# Nanobody substitutions against a bacterial carrier domain-containing protein

The target, a carrier domain-containing protein from bacteria: MGHAGRVRATFLDLVQTSDAAPPPDPFVRDIVDILRRVSRLPIEPTLDSELLADLGFDSLQVLELVGEIEDHFKITVPPNDLARVRTVAQVAAEVRALVATPERRA

The starting nanobody, numbered sequentially rather than by an antibody scheme: QVQLQESGGGLEQAGDSLRLSCAASGLTVIDYTMGWFRQAPGKEREFVAYIRGGSDSTYYTNSVKGRFTISRDNAKNTVYLQMNSLKPEDTAVYYCARINPSAWNILSDEDNYWGQGTQVTVSS

Predicted complex (target, then binder):
């Protein structure tokens, strides 16, 4: 079972198929909580919110977000995967894909 | 004109320690976010660590937490990366950078000032 290969394919597939706003779910709620902890501003993220353009994140905060996501969900995010996502919904879709095929699950 | 010069790279055994230095001219390292990045053969350049200007807050990619420490010596205008417990997967060219936090892509050459890199090779 090629975890790295499955992770890459699953991420791209989910991004392409998740253009509709998904219902609130545990991943979205947890992602929003992490976003609020990392943000220097009081924010109210929605699924369509763009991290940089709408929520005021800088690129360093995106790196911090990746680290917090990895710690919370017990996953390894491939380098640069989050460079291609821009919205909260896209982040949530990537996290869901990685949790389904984690390289670092106990 | 901004110049960043890395040094201290070399060939190490797994488990060894190594300290990289980044001497800066044309900027004052305390005023800017400075960072280390690395690029392994056949891979994209990846973030390793940064230290924010002014506040000295630091952040590390998870694969190096507990093993690597970023610091700076403001009197020498130099940034350091102390690398302990080296592993073969740490093998890469290491780049020092003055990071522009407003850039969309922190890895972009256009928005950051980069050094020329120093090679670190870790054999098992």
């Amino acid at each position: 079972m090629g975890h790295a290969g499955r992770v890459r394919a699953t991420f791209l597939d989910l991004v392409q198929t998740s253009d509709a706003a998904p219902p609130p779910d545990p991943f979205v709620r947890d992602i929003v909580d992490i976003l609020r902890r990392v943000s220097r501003l009081p924010i109210e993220p929605t699924l369509d919110s763009e991290l940089l353009a709408d929520l005021g994140f800088d690129s360093l905060q995106v790196l911090e977000l990746v680290g917090e996501i990895e710690d919370h969900f017990k996953i390894t995010v491939p380098p640069n995967d989050l460079a291609r996502v821009r919205t909260v919904a896209q982040v949530a879709a990537e996290v869901r894909a990685l949790v389904a095929t984690p390289e670092r699950r106990a | 004109q901004v110049q960043l010069q890395e040094s201290g790279g070399g060939l190490e055994q797994a488990g060894d320690s190594l300290r990289l230095s980044c001497a800066a001219s044309g900027l004052t390292v305390i005023d800017y976010t400075m960072g280390w990045f690395r690029q392994a053969p056949g891979k994209e350049r990846e973030f390793v660590a940064y230290i924010r200007g002014g506040s000295d807050s630091t952040y590390y990619t998870n694969s190096v937490k507990g093993r690597f420490t970023i610091s700076r010596d403001n009197a020498k205008n130099t940034v350091y990366l102390q690398m302990n417990s080296l592993k073969p997967e740490d093998t890469a060219v290491y780049y020092c950078a003055r990071i522009n936090p407003s850039a969309w892509n922190i890895l972009s050459d256009e928005d950051n000032y980069w050094g020329q890199g120093t090679q670190v090779t870790v054999s098992s």

Every structure and binding effect described here is computed, and none is measured.

## Across the three CDRs

Problem: Do the binder substitutions Y59→R, A103→E and L107→I together cost us anything in predicted binding?

Solution: Yes, predicted binding is lost. The variant adds opposite charges in CDR2 and CDR3 and reshapes a leucine. Neither it nor the starting design has a reliable position on the target, so contacts cannot explain the loss.

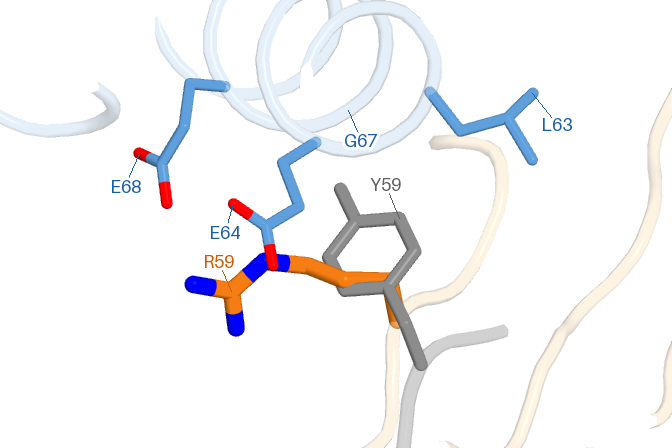
Y59→R near target L63, E64, G67 and E68, with the old side chain gray, the new one orange and target residues blue. Only one of the repeated predictions is pictured each time, with dashes for its possible hydrogen bonds; the text counts only contacts that most of the models share.

Problem: In your opinion, does R52→F in CDR2 push the binder's predicted affinity up or down?

Solution: Down. A flexible, positive side chain becomes a hydrophobic ring, but with the binding mode uncertain before and after, no particular contact can be blamed.

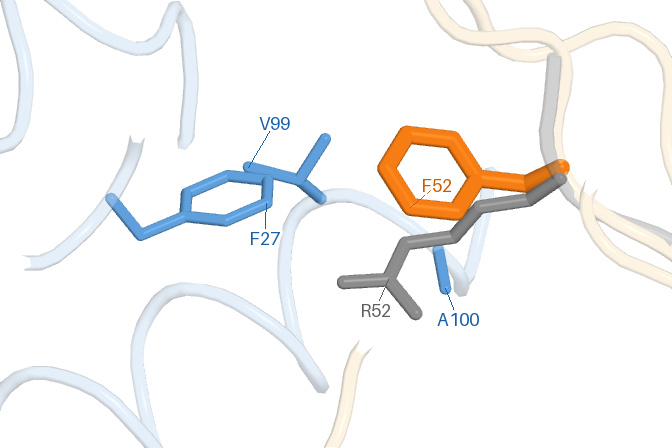
R52→F with target F27, V99 and A100, the old binder laid onto the new pose.

Problem: How would you describe the modelled binding of the I30→S, S102→R, N112→H variant beside the running best?

Solution: It is predicted to bind about as well. CDR1 loses a hydrophobic side chain and CDR3 gains a positive charge and a histidine, yet the placement remains unresolved. The starting design stays the running best.

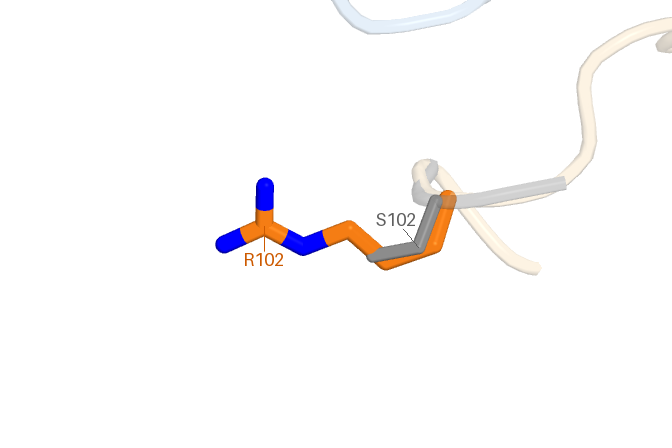
S102→R, with no target residue close enough to be drawn.

Problem: Is T33→I with Y59→N an upgrade over the running best for predicted binding?

Solution: No, it's a sideways move, and we keep neither substitution. CDR1 becomes more hydrophobic while CDR2 swaps a ring for a small amide. Without a dependable pose, we cannot tell whether the effects are negligible or cancel.

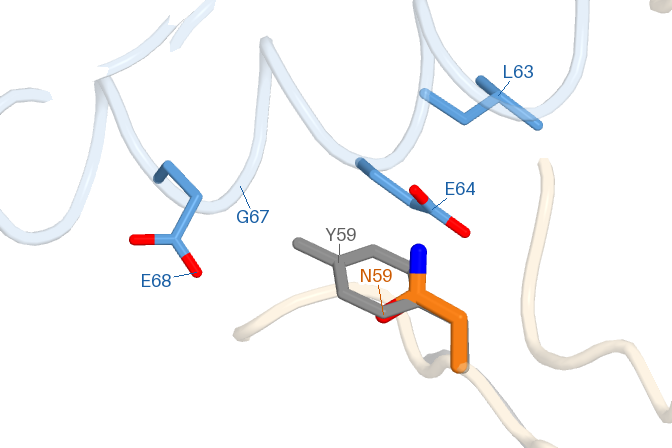
Y59→N near target L63, E64, G67 and E68.

Problem: Does T33→M alone cost us any predicted binding?

Solution: Yes, it does. Methionine gives the binder's CDR1 a longer, greasier side chain than threonine, but the complex stays ill defined and offers no structural reason.

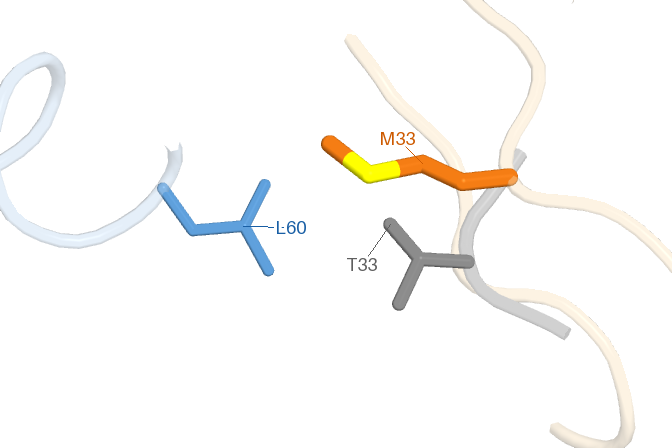
T33→M near target L60.

## Binder position 59 and CDR3

Problem: Would you expect Y59→K to push the binder's computed affinity up or down?

Solution: Down. Both variants with a positive charge at this CDR2 position fare worse, and this one isolates the substitution. Losing the ring or gaining the charge could matter, though there are no trustworthy contacts to check.

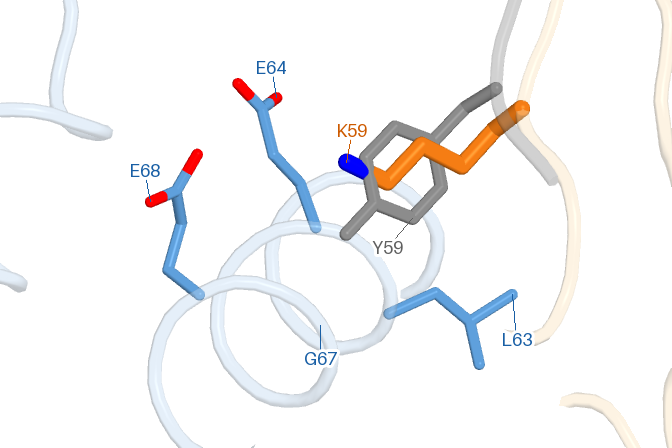
Y59→K near target L63, E64, G67 and E68.

Problem: How does the I99→R variant bind in the model, compared with the running best?

Solution: It is predicted to bind more weakly. A compact hydrophobic residue at the start of CDR3 becomes long and charged. The binder still finds no clear seat, leaving the cause open.

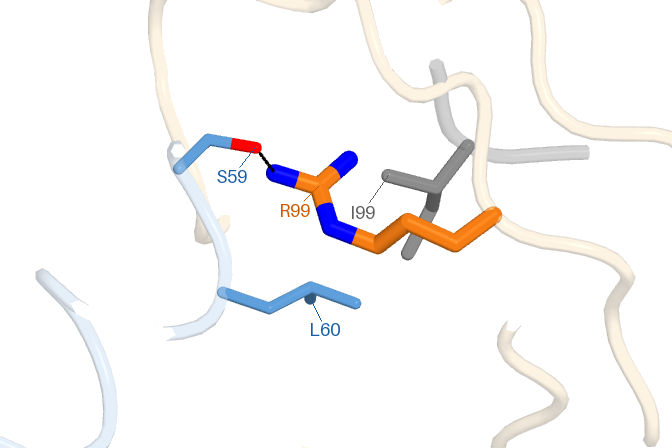
I99→R near target S59 and L60.

Problem: Is the combination of Y59→F, W104→F and I106→P an upgrade for predicted binding?

Solution: Yes, it's an upgrade, and it becomes the running best. A well-defined interface appears for the first time. Binder F59 rests against target L63 and E64. In CDR3, F104 nestles among target L51, L52, V62 and A83, while P106 lies against target S59, V62 and L63.

These target residues are largely hydrophobic and helical. Phenylalanine may fit them better than the bulkier tryptophan, and proline may stiffen the loop, but the three substitutions arrive together and none can take sole credit.

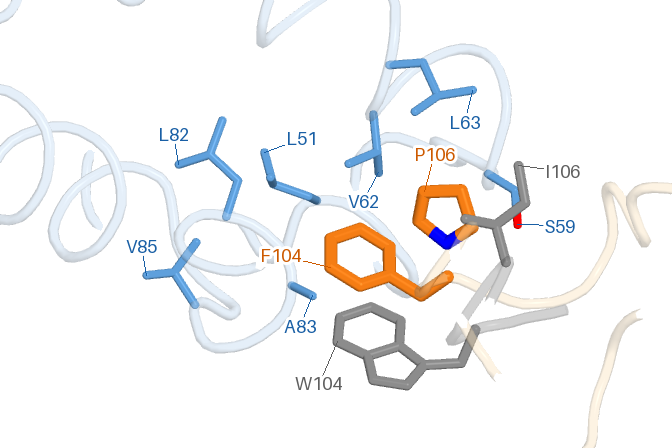
W104→F and I106→P among target L51, S59, V62, L63, L82, A83 and V85.

Problem: Do P101→L, F104→Y and P106→E cost us anything in predicted binding?

Solution: Yes, a great deal, and the defined pose dissolves. In the running best, binder P101 forms a backbone hydrogen bond with target S59, while F104 and P106 cover hydrophobic surface. Adding a hydroxyl and a carboxylate there plausibly buries polar groups without partners, and removing both prolines may loosen CDR3.

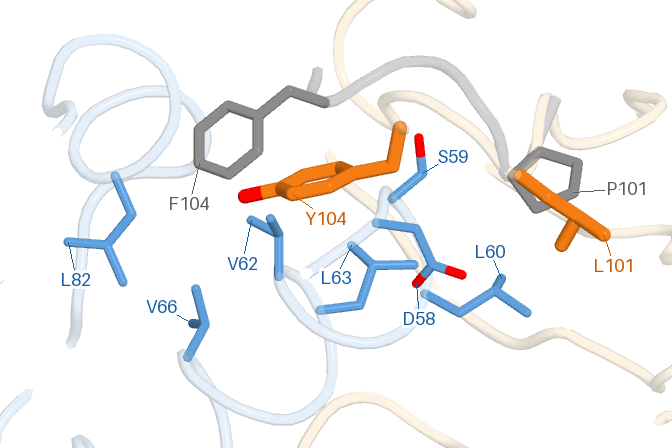
F104→Y and P101→L laid onto the earlier design's pose, near target D58, S59, L60, V62 and L63.

## CDR2 and CDR3

Problem: What is your view on Y50→L in CDR2: does predicted affinity go up or down?

Solution: Down. Binder Y50 leans on target L60 and L63 and hydrogen-bonds to target E64, whereas the variant cannot be placed reliably. Leucine is hydrophobic but has neither the flat ring nor the hydroxyl, which suggests this spot suits a residue offering both.

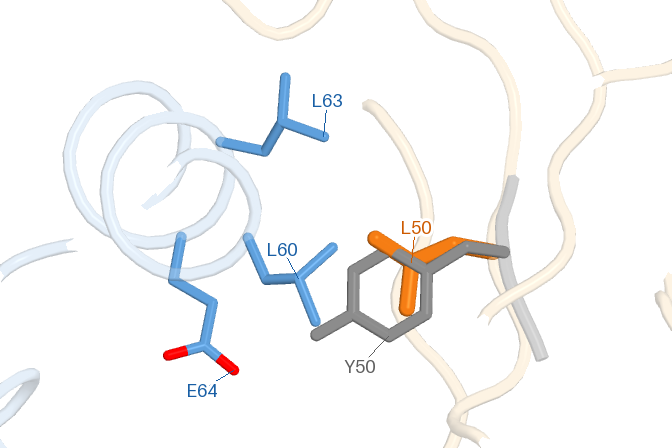
Y50→L near target L60, L63 and E64.

Problem: How would you describe the modelled binding of the I99→W, F104→V, P106→D variant against the running best?

Solution: It is predicted to bind far more weakly, with no settled pose. Binder I99 touches target L60, where tryptophan may be too large. Valine offers less surface than F104, and aspartate brings charge to the spot P106 fills beside target V62 and L63. Any of these could contribute.

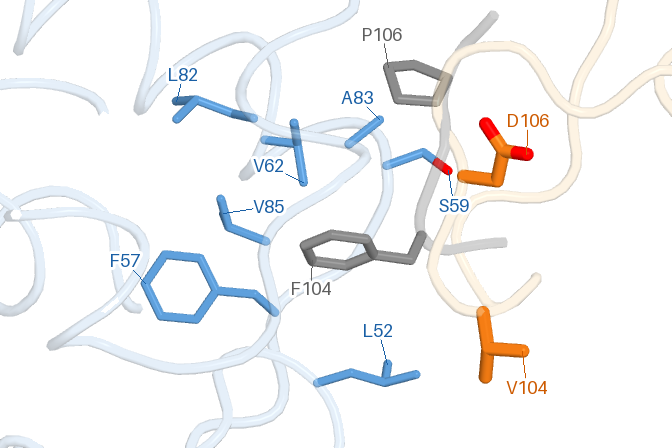
F104→V and P106→D laid onto the earlier design's pose, near target L52, F57, S59, V62 and A83.

Problem: Is P101→E in CDR3 an upgrade over the running best for predicted binding?

Solution: Yes, it's an upgrade, and we carry it forward. Binder E101 gains contact with target L60 but gives up the proline's backbone hydrogen bond to target S59 and sits near the like-charged target D58. Elsewhere, binder A103 loses its backbone hydrogen bond to S59, and binder E44 its contact with target N80.

The contacts do not readily explain the gain. Perhaps the contact with L60, or a freer backbone, outweighs the losses.

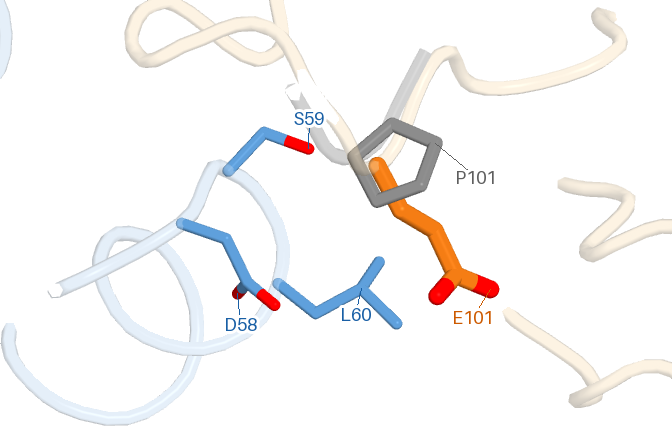
P101→E near target D58, S59 and L60.

Problem: Do F59→H and L107→N cost us anything in predicted binding?

Solution: No, they bring a large predicted gain, and this variant becomes the running best. Binder H59 keeps a ring against target L63 and E64 and adds a hydrogen bond to the backbone of L63. In CDR3, L107 touches target P79 and N80; its replacement, N107, leaves P79 but stays against N80 and hydrogen-bonds to it.

Each substitution gives a polar target group a partner, a plausible source of the gain, though we cannot divide the credit.

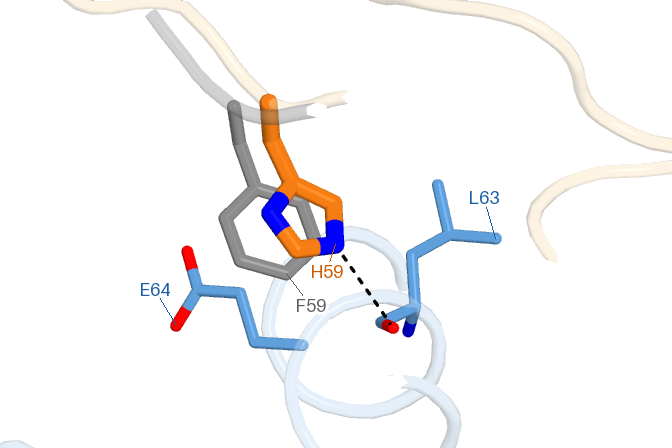
F59→H beside target L63 and E64.

Problem: Would you say R52→N in CDR2 pushes predicted affinity up or down?

Solution: Down, and steeply, with the pose no longer dependable. Binder R52 sits near the like-charged target R40, so removing its charge might look helpful. However, it also lies against target L60. Since phenylalanine fares worse here in the starting design too, arginine's combination of reach, flexibility and charge may be what counts.

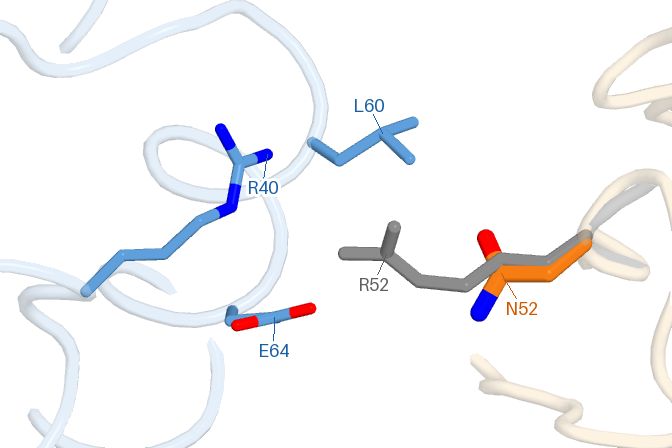
R52→N laid onto the earlier design's pose, near target R40, L60 and E64.

## The CDR3 loop

Problem: How does the variant with F104→V alone bind in the model, compared with the running best?

Solution: It is predicted to bind more weakly. Binder F104 by now reaches target L51, L52, F57, V62 and A83, while valine reaches only L52. Binder E44 also loses a hydrogen bond to target N80, A103 loses its regained backbone bond to target S59, and P106 slips off target V62. The ring probably fills this hydrophobic pocket and steadies the surrounding interface.

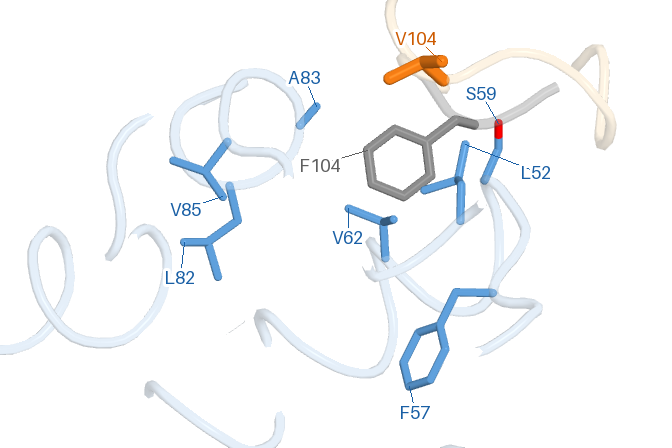
F104→V among target L52, F57, S59, V62, L82, A83 and V85.

Problem: Is I99→D an upgrade for predicted binding?

Solution: No, it's a major downgrade, and the binder's placement becomes uncertain. The isoleucine lies against target L60, a poor partner for a carboxylate. Together with the earlier I99→R result, this suggests the position dislikes charge of either sign.

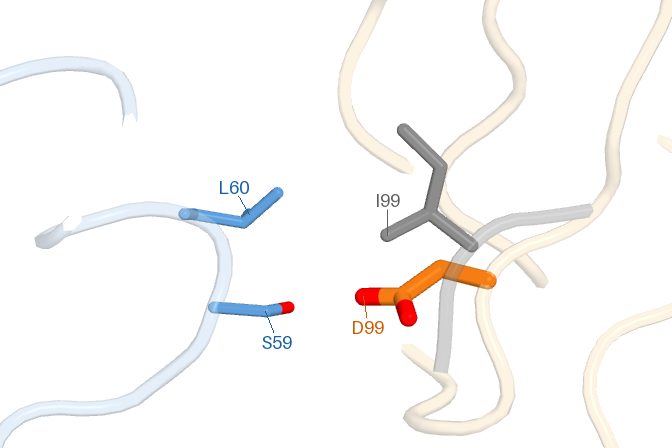
I99→D laid onto the earlier design's pose, near target S59 and L60.

Problem: Do I99→L, N100→F and P106→S cost us any predicted binding?

Solution: Yes, the predicted loss is large, and no clear pose remains. In the running best, binder I99 meets target L60, N100 makes a backbone hydrogen bond to target S59, and P106 covers target S59, V62 and L63. Leucine is a mild change, but a bulky ring at 100 and a small, polar residue at 106 could reshape the loop. Their separate effects are unknown.

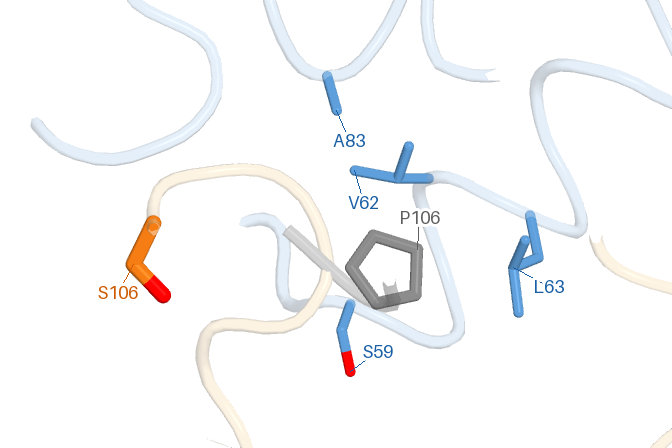
P106→S laid onto the earlier design's pose, near target S59, V62, L63 and A83.

Problem: In your opinion, do I99→N, N100→R and P106→E push computed affinity up or down?

Solution: Far down, again without a credible pose. Polar or charged side chains replace the binder residues that meet target L60, S59, V62 and L63, probably a poor match for this mostly hydrophobic stretch. Every variant that removes P106 does badly, although each carries other substitutions too.

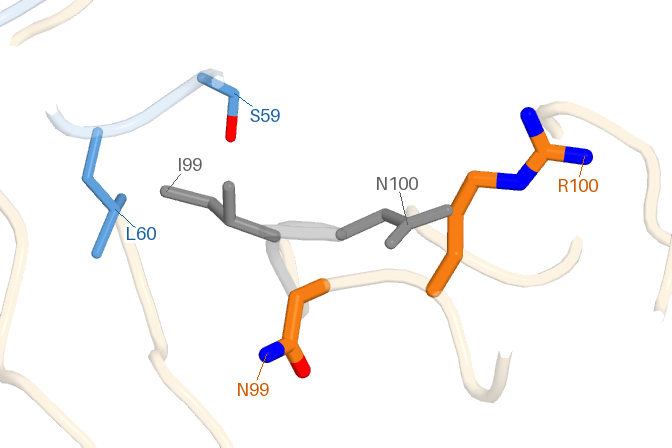
I99→N and N100→R laid onto the earlier design's pose, near target S59 and L60.

Problem: How would you describe the modelled binding of the N100→Q, N107→D variant beside the running best?

Solution: It is predicted to bind far more weakly. Yet binder Q100 keeps the backbone hydrogen bond to target S59, and D107 still touches and hydrogen-bonds to target N80. The visible loss lies elsewhere, as binder F104 parts from target F57. That hardly explains so large a drop; the added negative charge or a subtle loop shift may contribute.

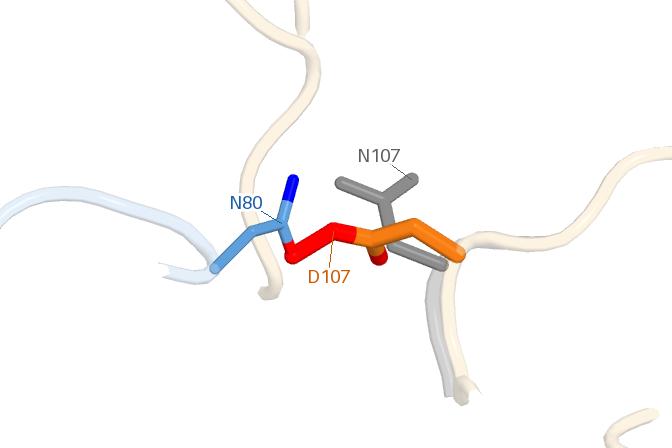
N107→D beside target N80.

## The whole interface

The best design overall carries Y59→H, P101→E, W104→F, I106→P and L107→N. It has a well-defined modelled interface and is predicted to bind far better than the start.

Its sequence: QVQLQESGGGLEQAGDSLRLSCAASGLTVIDYTMGWFRQAPGKEREFVAYIRGGSDSTHYTNSVKGRFTISRDNAKNTVYLQMNSLKPEDTAVYYCARINESAFNPNSDEDNYWGQGTQVTVSS

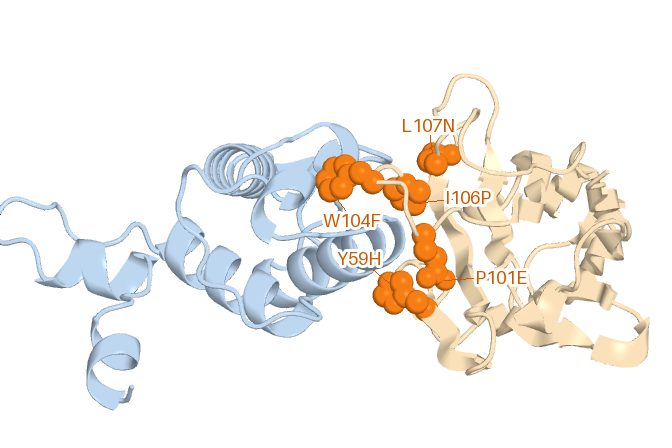
The final complex, with the target pale blue, the binder pale orange and side chains that differ from the start as orange spheres.

The predictions favor a binder that covers the target's hydrophobic helical surface. Phenylalanine at binder position 104 fills the pocket of target L51, L52, F57, V62 and A83, with proline at 106 against V62 and L63. Around target L60, they favor isoleucine at binder position 99, arginine at 52, glutamate at 101 and a tyrosine at 50 that also hydrogen-bonds to target E64. The binder's backbone at N100 and A103 holds target S59.

Around that core, the predictions favor hydrogen-bonding side chains: binder H59 for the backbone of target L63, and N107 for target N80, a pair supported only jointly. The framework contributes too, though no variant tests it. Binder F47 meets target L63, N62 hydrogen-bonds to target E70 and D71, and binder E44 and K65 form salt bridges with target R84 and D71, respectively.

The predictions argue against charge at binder position 99, shrinking F104, and replacing Y50 or R52. With less certainty, they discourage positive charge at 59, polar or acidic residues at 106, and changing N100 and N107 together. Nearby like charges alone are a poor reason to substitute a residue, since the best design keeps them at both R52 and E101.